# Reading a Binding Site: A Minibinder on a Fungal Phytocyanin Domain

How does a small helical protein hold a surface that is partly charged, partly greasy and partly bare backbone? That is the problem posed by this target, a phytocyanin domain-containing protein from Sordariomycetes. Its site offers the positive side chains of R30, K81 and K139, the hydrophobic I53, V79, F80 and V106, the histidine H109, and a glycine-rich stretch around G138 to G142, where much of what a binder can reach is backbone.

The structures and the binding verdicts below are all computed by structure prediction; none is a measurement.

Target: MQMHMGLVAAIAIAAARAAVHKIDVGKGGRTYTPDVVKAEKGDVLEFRFVGGIHDAVTGDMSRPCQPAARKDGAFSSGVFKGSPSTSEVFKVTVDSKDPMMVYCSVGMHCSDGMVMVINPTADSSLDAFKAAAKGKDGKSPGGAFGGQLGSPSV

Starting binder, the first parent: GEALANALRRAFVRQARRRNPGRPVTRAMFDRYVREARLPPDFDAYTPEDLPDLVAVLVQKAGQ

A model of the two together, with the target as the first chain:
Amino acid sequence: MQMHMGLVAAIAIAAARAAVHKIDVGKGGRTYTPDVVKAEKGDVLEFRFVGGIHDAVTGDMSRPCQPAARKDGAFSSGVFKGSPSTSEVFKVTVDSKDPMMVYCSVGMHCSDGMVMVINPTADSSLDAFKAAAKGKDGKSPGGAFGGQLGSPSV
Amino acid sequence: GEALANALRRAFVRQARRRNPGRPVTRAMFDRYVREARLPPDFDAYTPEDLPDLVAVLVQKAGQ
């Protein structure tokens, strides 16, 4: 907390800035870490590819391991070879508090449980998505969209 | 390195022919799919453990 006397209004304006949610992709296996994120509209998701061969793609609970419809909020990072010293990350600005299903489209990774959920609900939980994904082959969206490449945040 | 790149190319060709028998699979197609997947072209960045996932990525590219 950087709140000090006489500067509360300026610090409060700065404190109202969007949060950055850092997600390690491929840390210790076919995983997103964390695999549940609660985010507000305007927040940034920062996908950091730290190991393995992976991507991050918006999915659909009703058609697991397939790309979500290409509309507002949908994204695909493209495929990365992860590195612990990665200098390039995929950044997405959150455009609503609605639940977002995210999966890895590489091989059998989604079927093996490589999924995450942003803003889960009772009907859109991580466990529900993992169960729905079991046995499904990952379908690639064919390219990157919905985000920006950039440098890792501090 | 070069040995892993050759192993990848051979595994890709086998899988691509299995999925689409009779379609030609050329070195130029392999090189294009590597670029389009944004995979590092210097194969020193990879390990043998990466090979199955690399093949899966390239086969998905070939089917697009």

The binder meets the target with a loop (R38, P40, Y46) and its third helix (D50, D53, L54, V57, Q60, K61), followed by Q64 in the tail. Each variant below changes the current parent, and a change is carried forward only if the variant is predicted to bind better.

## The far end of helix 3

Please excuse the basic question, but what does A45G/Q60A do to predicted affinity for the target? It reduces it, so the parent stays. In the parent, the side chain of Q60 hydrogen-bonds to the backbone of the target's S105 and G138 and rests against S140. A60 keeps only a marginal touch on S140. Position 45, in the loop, grazes K81 before and after. The likely reason is that alanine has no polar group to satisfy that exposed backbone, though the two changes were made together.

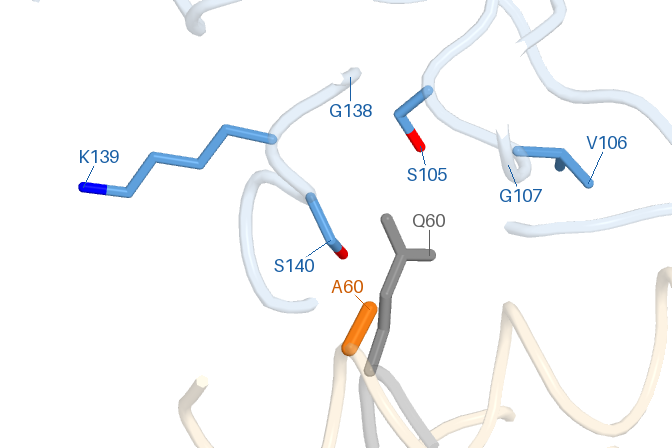
Close-up of Q60A, with the old side chain gray, the new one orange, and target residues S105, V106, G107, G138, K139 and S140 blue. The close-ups each come from a single predicted structure, whose polar contacts are dashed; the text follows the consensus of the predictions, so the two can differ.

Is the Y46F/Q60M variant predicted to be a stronger binder than the parent? No, weaker, and the parent is kept. F46 still lies against the target's I53 and K81, as Y46 does. M60 still covers S140 but loses the hydrogen bonds to the backbone of S105 and G138. Methionine is long yet cannot replace glutamine's polar amide, which may explain the drop; the loss of tyrosine's hydroxyl cannot be ruled out.

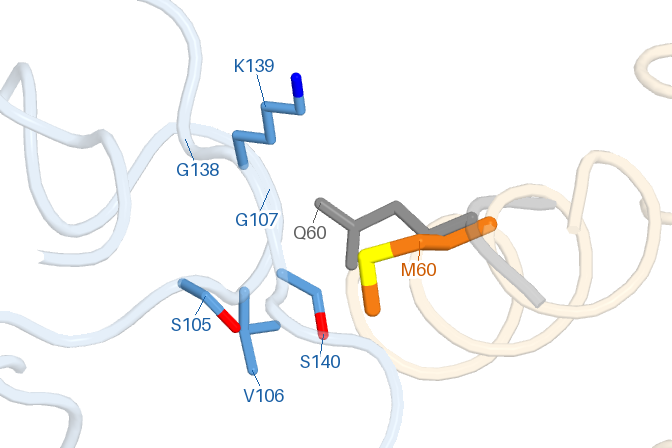
Close-up of Q60M, with target residues S105, V106, G107, G138, K139 and S140.

## The contact loop

Following R38Y/Y46Q, how does the binder compare with the parent in its predicted binding? It binds far worse, and the parent stands. R38 starts with a side-chain hydrogen bond to the backbone of the target's S77, and Y46 covers I53 and K81. The model of the variant is too uncertain to show what replaces these contacts. One plausible factor is that glutamine is a poor stand-in for an aromatic ring beside greasy I53.

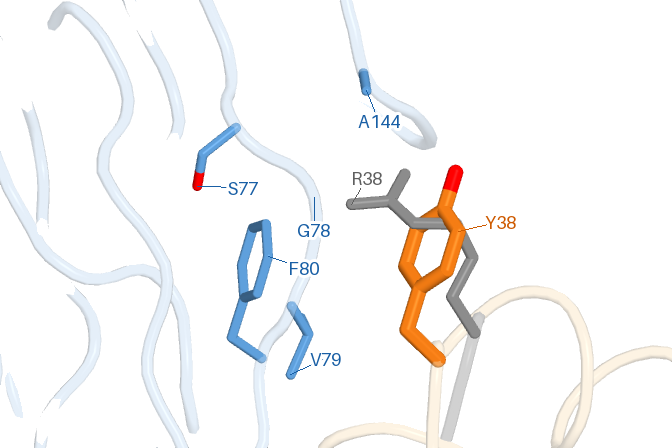
Close-up of R38Y, with target residues S77, G78, V79, F80 and A144.

How is the predicted favourability of binding affected by R38M/P40G? It goes down, so neither change is kept. M38 loses the hydrogen bond to the backbone of S77, and G40 loses the packing of P40 on the target's K81. Neither new residue holds a lasting contact. Glycine has no side chain to cover K81, which probably contributes, but the pair does not reveal each change's share.

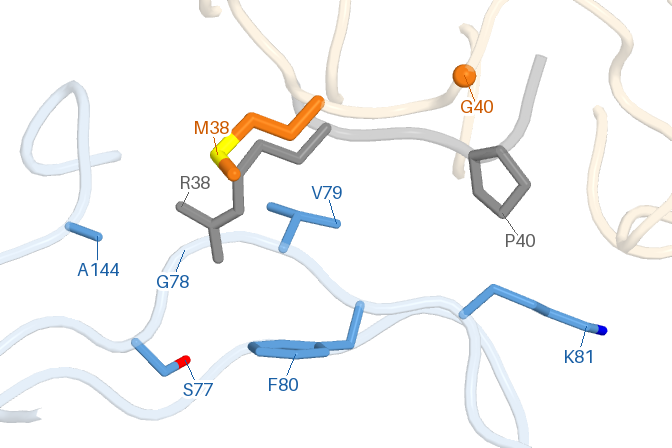
Close-up of R38M and P40G, with target residues S77, G78, V79, F80, K81 and A144.

## Helix 3 and its neighbours

Should D50N/D53A go into the affinity-maturation round? No; it is predicted to undermine binding severely, and the parent remains. D50 forms a salt bridge with the target's K81 and packs on I53. D53 forms a salt bridge with R30, hydrogen-bonds to H109 and packs on I53 and V106. The variant yields no dependable arrangement to compare. Removing two negative charges that face positive target residues is a reasonable explanation.

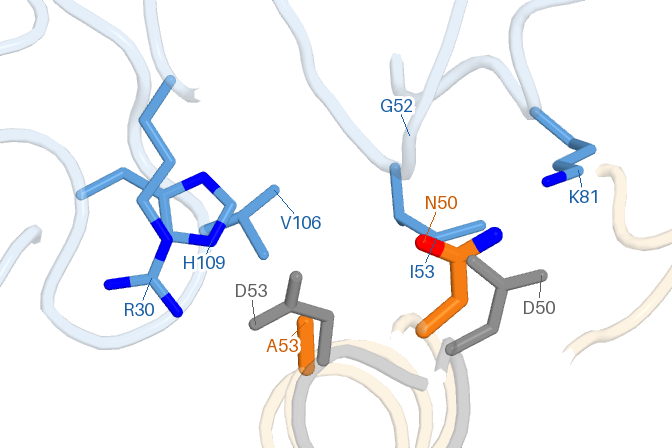
Close-up of D53A and D50N laid onto the earlier design's pose, with target residues R30, G52, I53, K81, V106 and H109.

And what does L39V/K61L do to predicted affinity? It reduces it, and the parent is unchanged. K61, late in helix 3, gives up its side-chain hydrogen bond to the backbone of the target's G142; L61 packs on S140 instead. In the loop, V39 loses a slight touch on V79. Elsewhere, R38 gains packing on G78 and D50 on K81, while Q60 gains a hydrogen bond to the backbone of G107 but leaves S140. Leucine cannot make K61's polar contact, which may outweigh these gains.

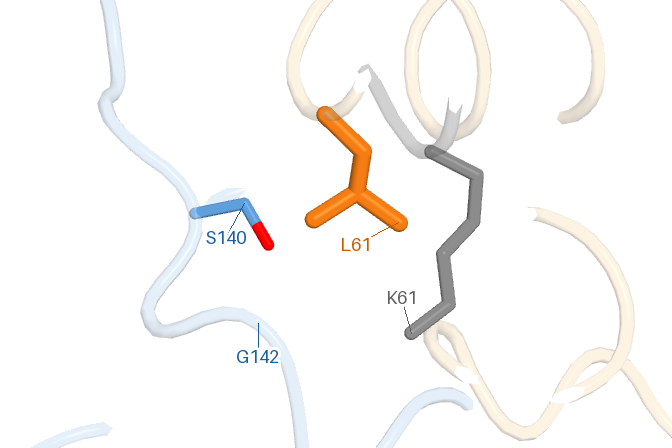
Close-up of K61L, with target residues S140 and G142.

Is Y46E/Q60S predicted to be stronger than the parent? No, far weaker, so the parent stays. Y46 had covered I53 and K81, while Q60 had reached the backbone of S105 and G138 and packed on S140. The variant's placement on the target is too doubtful for its contacts to be read. Serine is polar like glutamine but much shorter, so reach may be part of the problem, alongside the loss of the aromatic ring at 46.

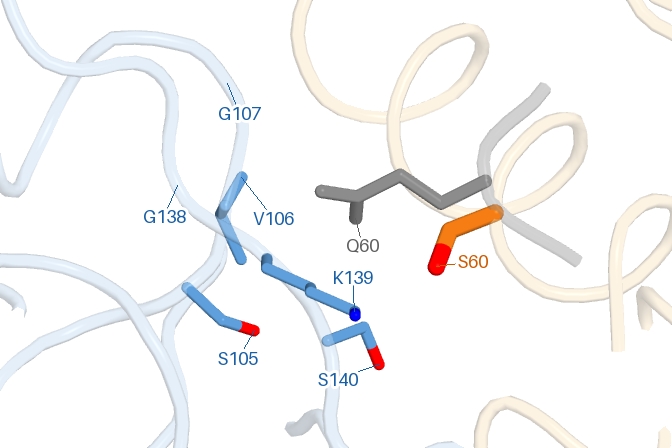
Close-up of Q60S, with target residues S105, V106, G107, G138, K139 and S140.

With A45W/D50Y, how does the binder compare with the parent? It is predicted to bind far worse, and the parent holds. A45 only grazes the target's K81, whereas D50 forms a salt bridge with it and packs on I53. No trustworthy model shows where W45 and Y50 go. Tyrosine lacks the negative charge that pairs with K81, a likely cost, although the bulky tryptophan arrives at the same time.

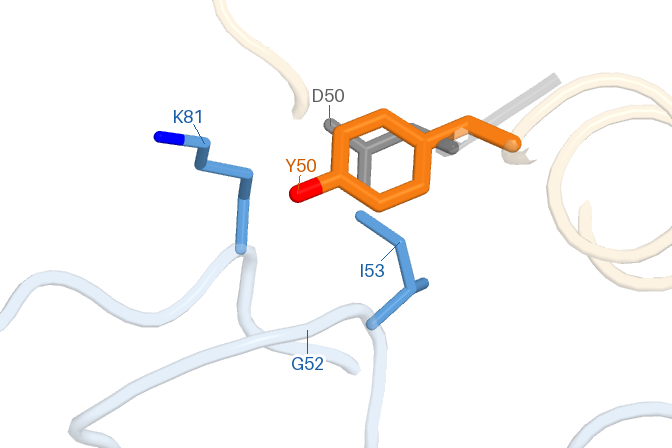
Close-up of D50Y, with target residues G52, I53 and K81.

How does D53E/Q64N affect the predicted favourability of binding? It goes down sharply; the parent is retained. D53 bridges to R30, hydrogen-bonds to H109 and packs on I53 and V106, while Q64 hydrogen-bonds to S140. The prediction offers no firm contacts for E53 or N64. Glutamate keeps the charge but is longer, so the space around D53 may suit the shorter acid. The shortened side chain at 64 keeps that inference tentative.

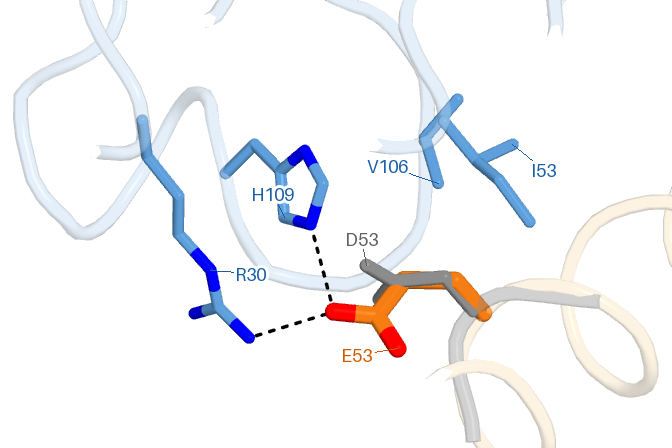
Close-up of D53E, with target residues R30, I53, V106 and H109.

Should D53V/V57I go into the affinity-maturation round? No; a large loss of binding is predicted, and the parent stays. Beside D53, V57 packs on the target's V79 and V106. The variant's pose cannot be relied on, so the fate of these contacts is unknown. Valine at 53 cannot pair with R30's charge, the simplest likely reason, while V57I is a milder swap between hydrophobic residues.

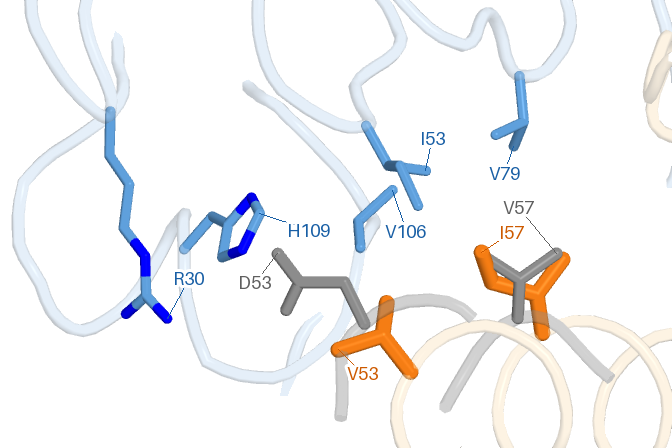
Close-up of D53V and V57I, with target residues R30, I53, V79, V106 and H109.

## Position 38 and the helix beside it

What does R38Y/Y46W do to predicted affinity for the target? It reduces it greatly, so the parent is kept. R38's hydrogen bond to the backbone of S77 and Y46's packing on I53 and K81 have no readable successors, because the model does not commit to a binding mode. W46 is still aromatic, so losing aromaticity there cannot be the explanation. The larger ring at 46 or the tyrosine at 38 may fit poorly.

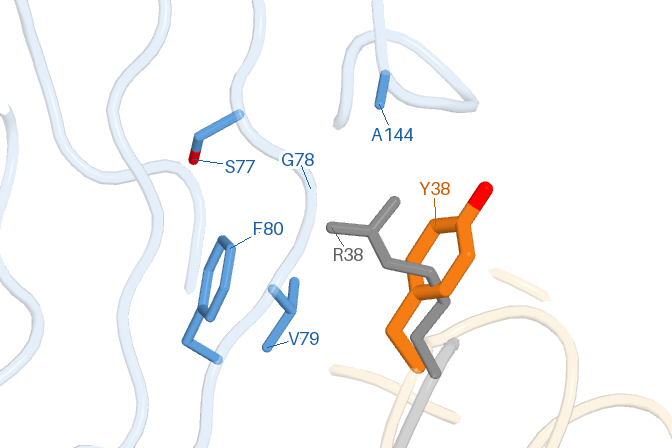
Close-up of R38Y, with target residues S77, G78, V79, F80 and A144.

Is the R38G/L54A variant predicted to be a stronger binder than the parent? Yes, stronger, and it becomes the new parent with both changes. G38 gives up the hydrogen bond to the backbone of S77 and only brushes V79. A54, in helix 3, keeps just a slight touch on I53, where L54 had packed. Meanwhile L39 gains packing on I53 and D50 on K81, though Y46 loses its packing on K81. Perhaps the smaller side chains let neighbouring residues settle closer, but the pair does not show which change helps.

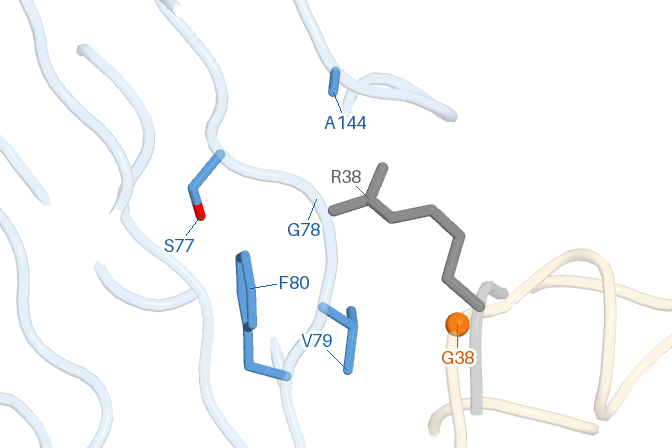
Close-up of R38G, with target residues S77, G78, V79, F80 and A144.

## Around D53

Following D53S/Q60Y, how does the binder compare with this parent? It is predicted to bind far worse, and the parent stands. D53 still bridges to R30, bonds to H109 and packs on I53 and V106; Q60 now packs on S140. Neither replacement has a position that can be trusted. Serine is polar but uncharged, so it cannot replace the salt bridge to R30, a probable part of the loss.

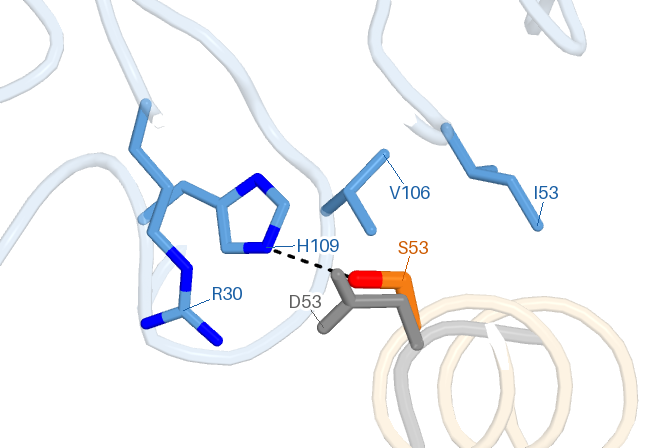
Close-up of D53S, with target residues R30, I53, V106 and H109.

How is the predicted favourability of binding affected by L39K/D53G? It goes down by a large margin, leaving the parent in place. L39 had packed on the target's I53, and D53 had kept its full set of contacts. The variant's interface is left unresolved. Glycine removes D53's side chain entirely, which plausibly matters, but a positive lysine replacing greasy L39 may also hurt.

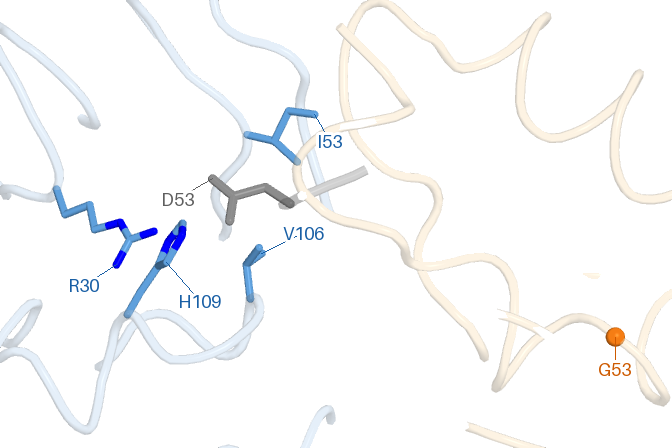
Close-up of D53G laid onto the earlier design's pose, with target residues R30, I53, V106 and H109.

Should A37H/D53L go into the affinity-maturation round? No; it is predicted to undermine binding badly, and the parent remains. A37, in helix 2, only skims V79, while D53 makes the charged and packing contacts already described. There is no reliable picture of H37 or L53 on the target. Leucine could favour I53 and V106 but offers nothing to R30's charge, the likelier weakness.

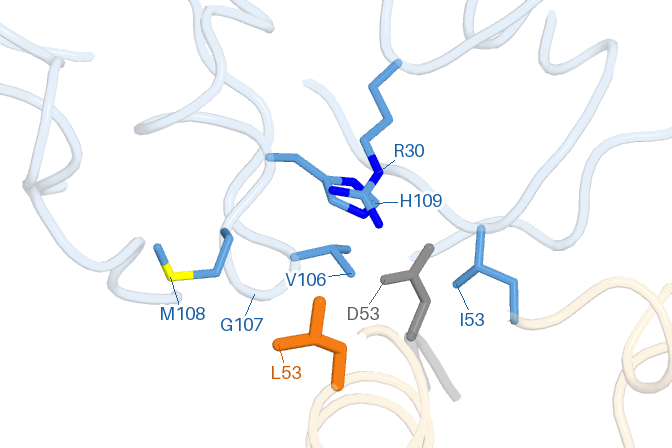
Close-up of D53L, with target residues R30, I53, V106, G107, M108 and H109.

## Positions 50 and 54

What does D50E/A54L do to predicted affinity for the target? It raises it greatly, and both changes enter the new parent. E50 keeps the salt bridge with K81 and the packing on I53 and K81, then adds packing on G52 and a side-chain hydrogen bond to its backbone. L54, like A54, only lightly touches I53. Elsewhere, R19 gains a salt bridge with D137, and L39 shifts from I53 to V79 and F80. Glutamate's extra length, with its charge retained, probably helps it reach G52, though A54L could also contribute.

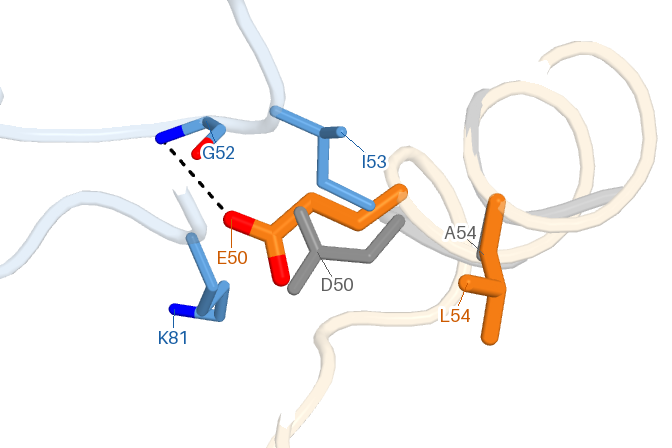
Close-up of D50E and A54L, with target residues G52, I53 and K81.

## Helices 1 and 2

Is the A37V/V57T variant predicted to be stronger than the parent? No, far weaker, so the parent stays. The binder shifts on the target. V37 packs on S140, and T57 trades V57's packing on V79 and V106 for a side-chain hydrogen bond to the backbone of G107. P40 moves from K81 to V79, L39 loses F80 and K81, L54 gains I53 and A56 gains G107. Threonine is more polar than valine, so it may suit the greasy patch less well, though A37V could equally drive the shift.

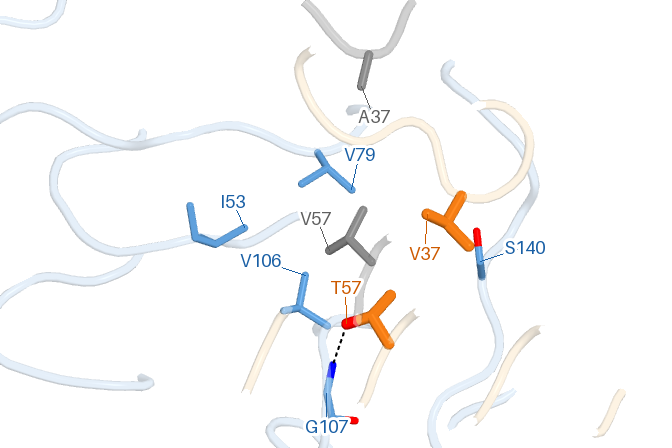
Close-up of V57T and A37V, with target residues I53, V79, V106, G107 and S140.

Following E2R/N6D, how does the binder compare with the parent? It is predicted to bind far worse, and the parent is retained. Both positions lie in helix 1 and have no lasting target contact before or after. Elsewhere, R19 loses its salt bridge with D137, and E50 loses its packing on G52 and the hydrogen bond to its backbone. Those losses accompany the drop, but the contacts do not explain how changes at 2 and 6 cause them.

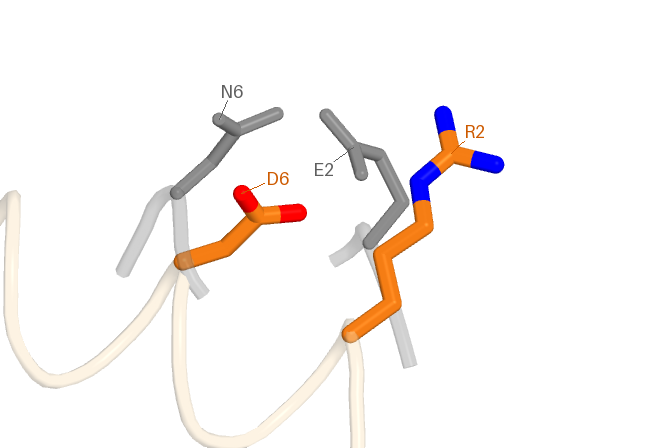
Close-up of E2R and N6D, with no target residue close enough to be drawn.

## What this target wants from a binder

The best design is the parent from that last comparison. It differs from the starting binder by R38G and D50E, with L54 restored, and is predicted to bind far better.

Final binder: GEALANALRRAFVRQARRRNPGRPVTRAMFDRYVREAGLPPDFDAYTPEELPDLVAVLVQKAGQ

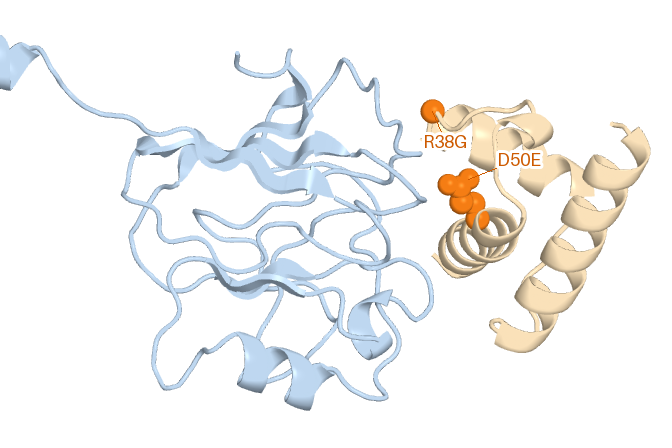
The whole final complex, with the target pale blue, the binder pale orange, and the side chains that differ from the start shown as orange spheres.

The predictions favor an acid at both 50 and 53. At 53, aspartate bridges to R30 and meets H109; every replacement tried, including glutamate, is predicted to be far worse, though always alongside another change. At 50, glutamate looks best, reaching K81 and G52, while the uncharged replacements accompany large losses.

Between these charges, the site favors hydrophobic cover: L39 on V79 and F80, P40 on K81, Y46 on I53 and K81, and V57 on V79 and V106. Their replacements all appear in weaker variants, but no change was tested alone. Near the glycine-rich stretch, Q60 seems to need both length and a polar end, since alanine, methionine, serine and tyrosine all accompany losses.

Position 38 seems to favor glycine over a large side chain, again with paired changes clouding the evidence. Position 54 is unsettled, since leucine and alanine each arrive in an improved variant. Above all, avoid removing the acids that face R30 and K81, and do not assume that residues far from the interface are free to change.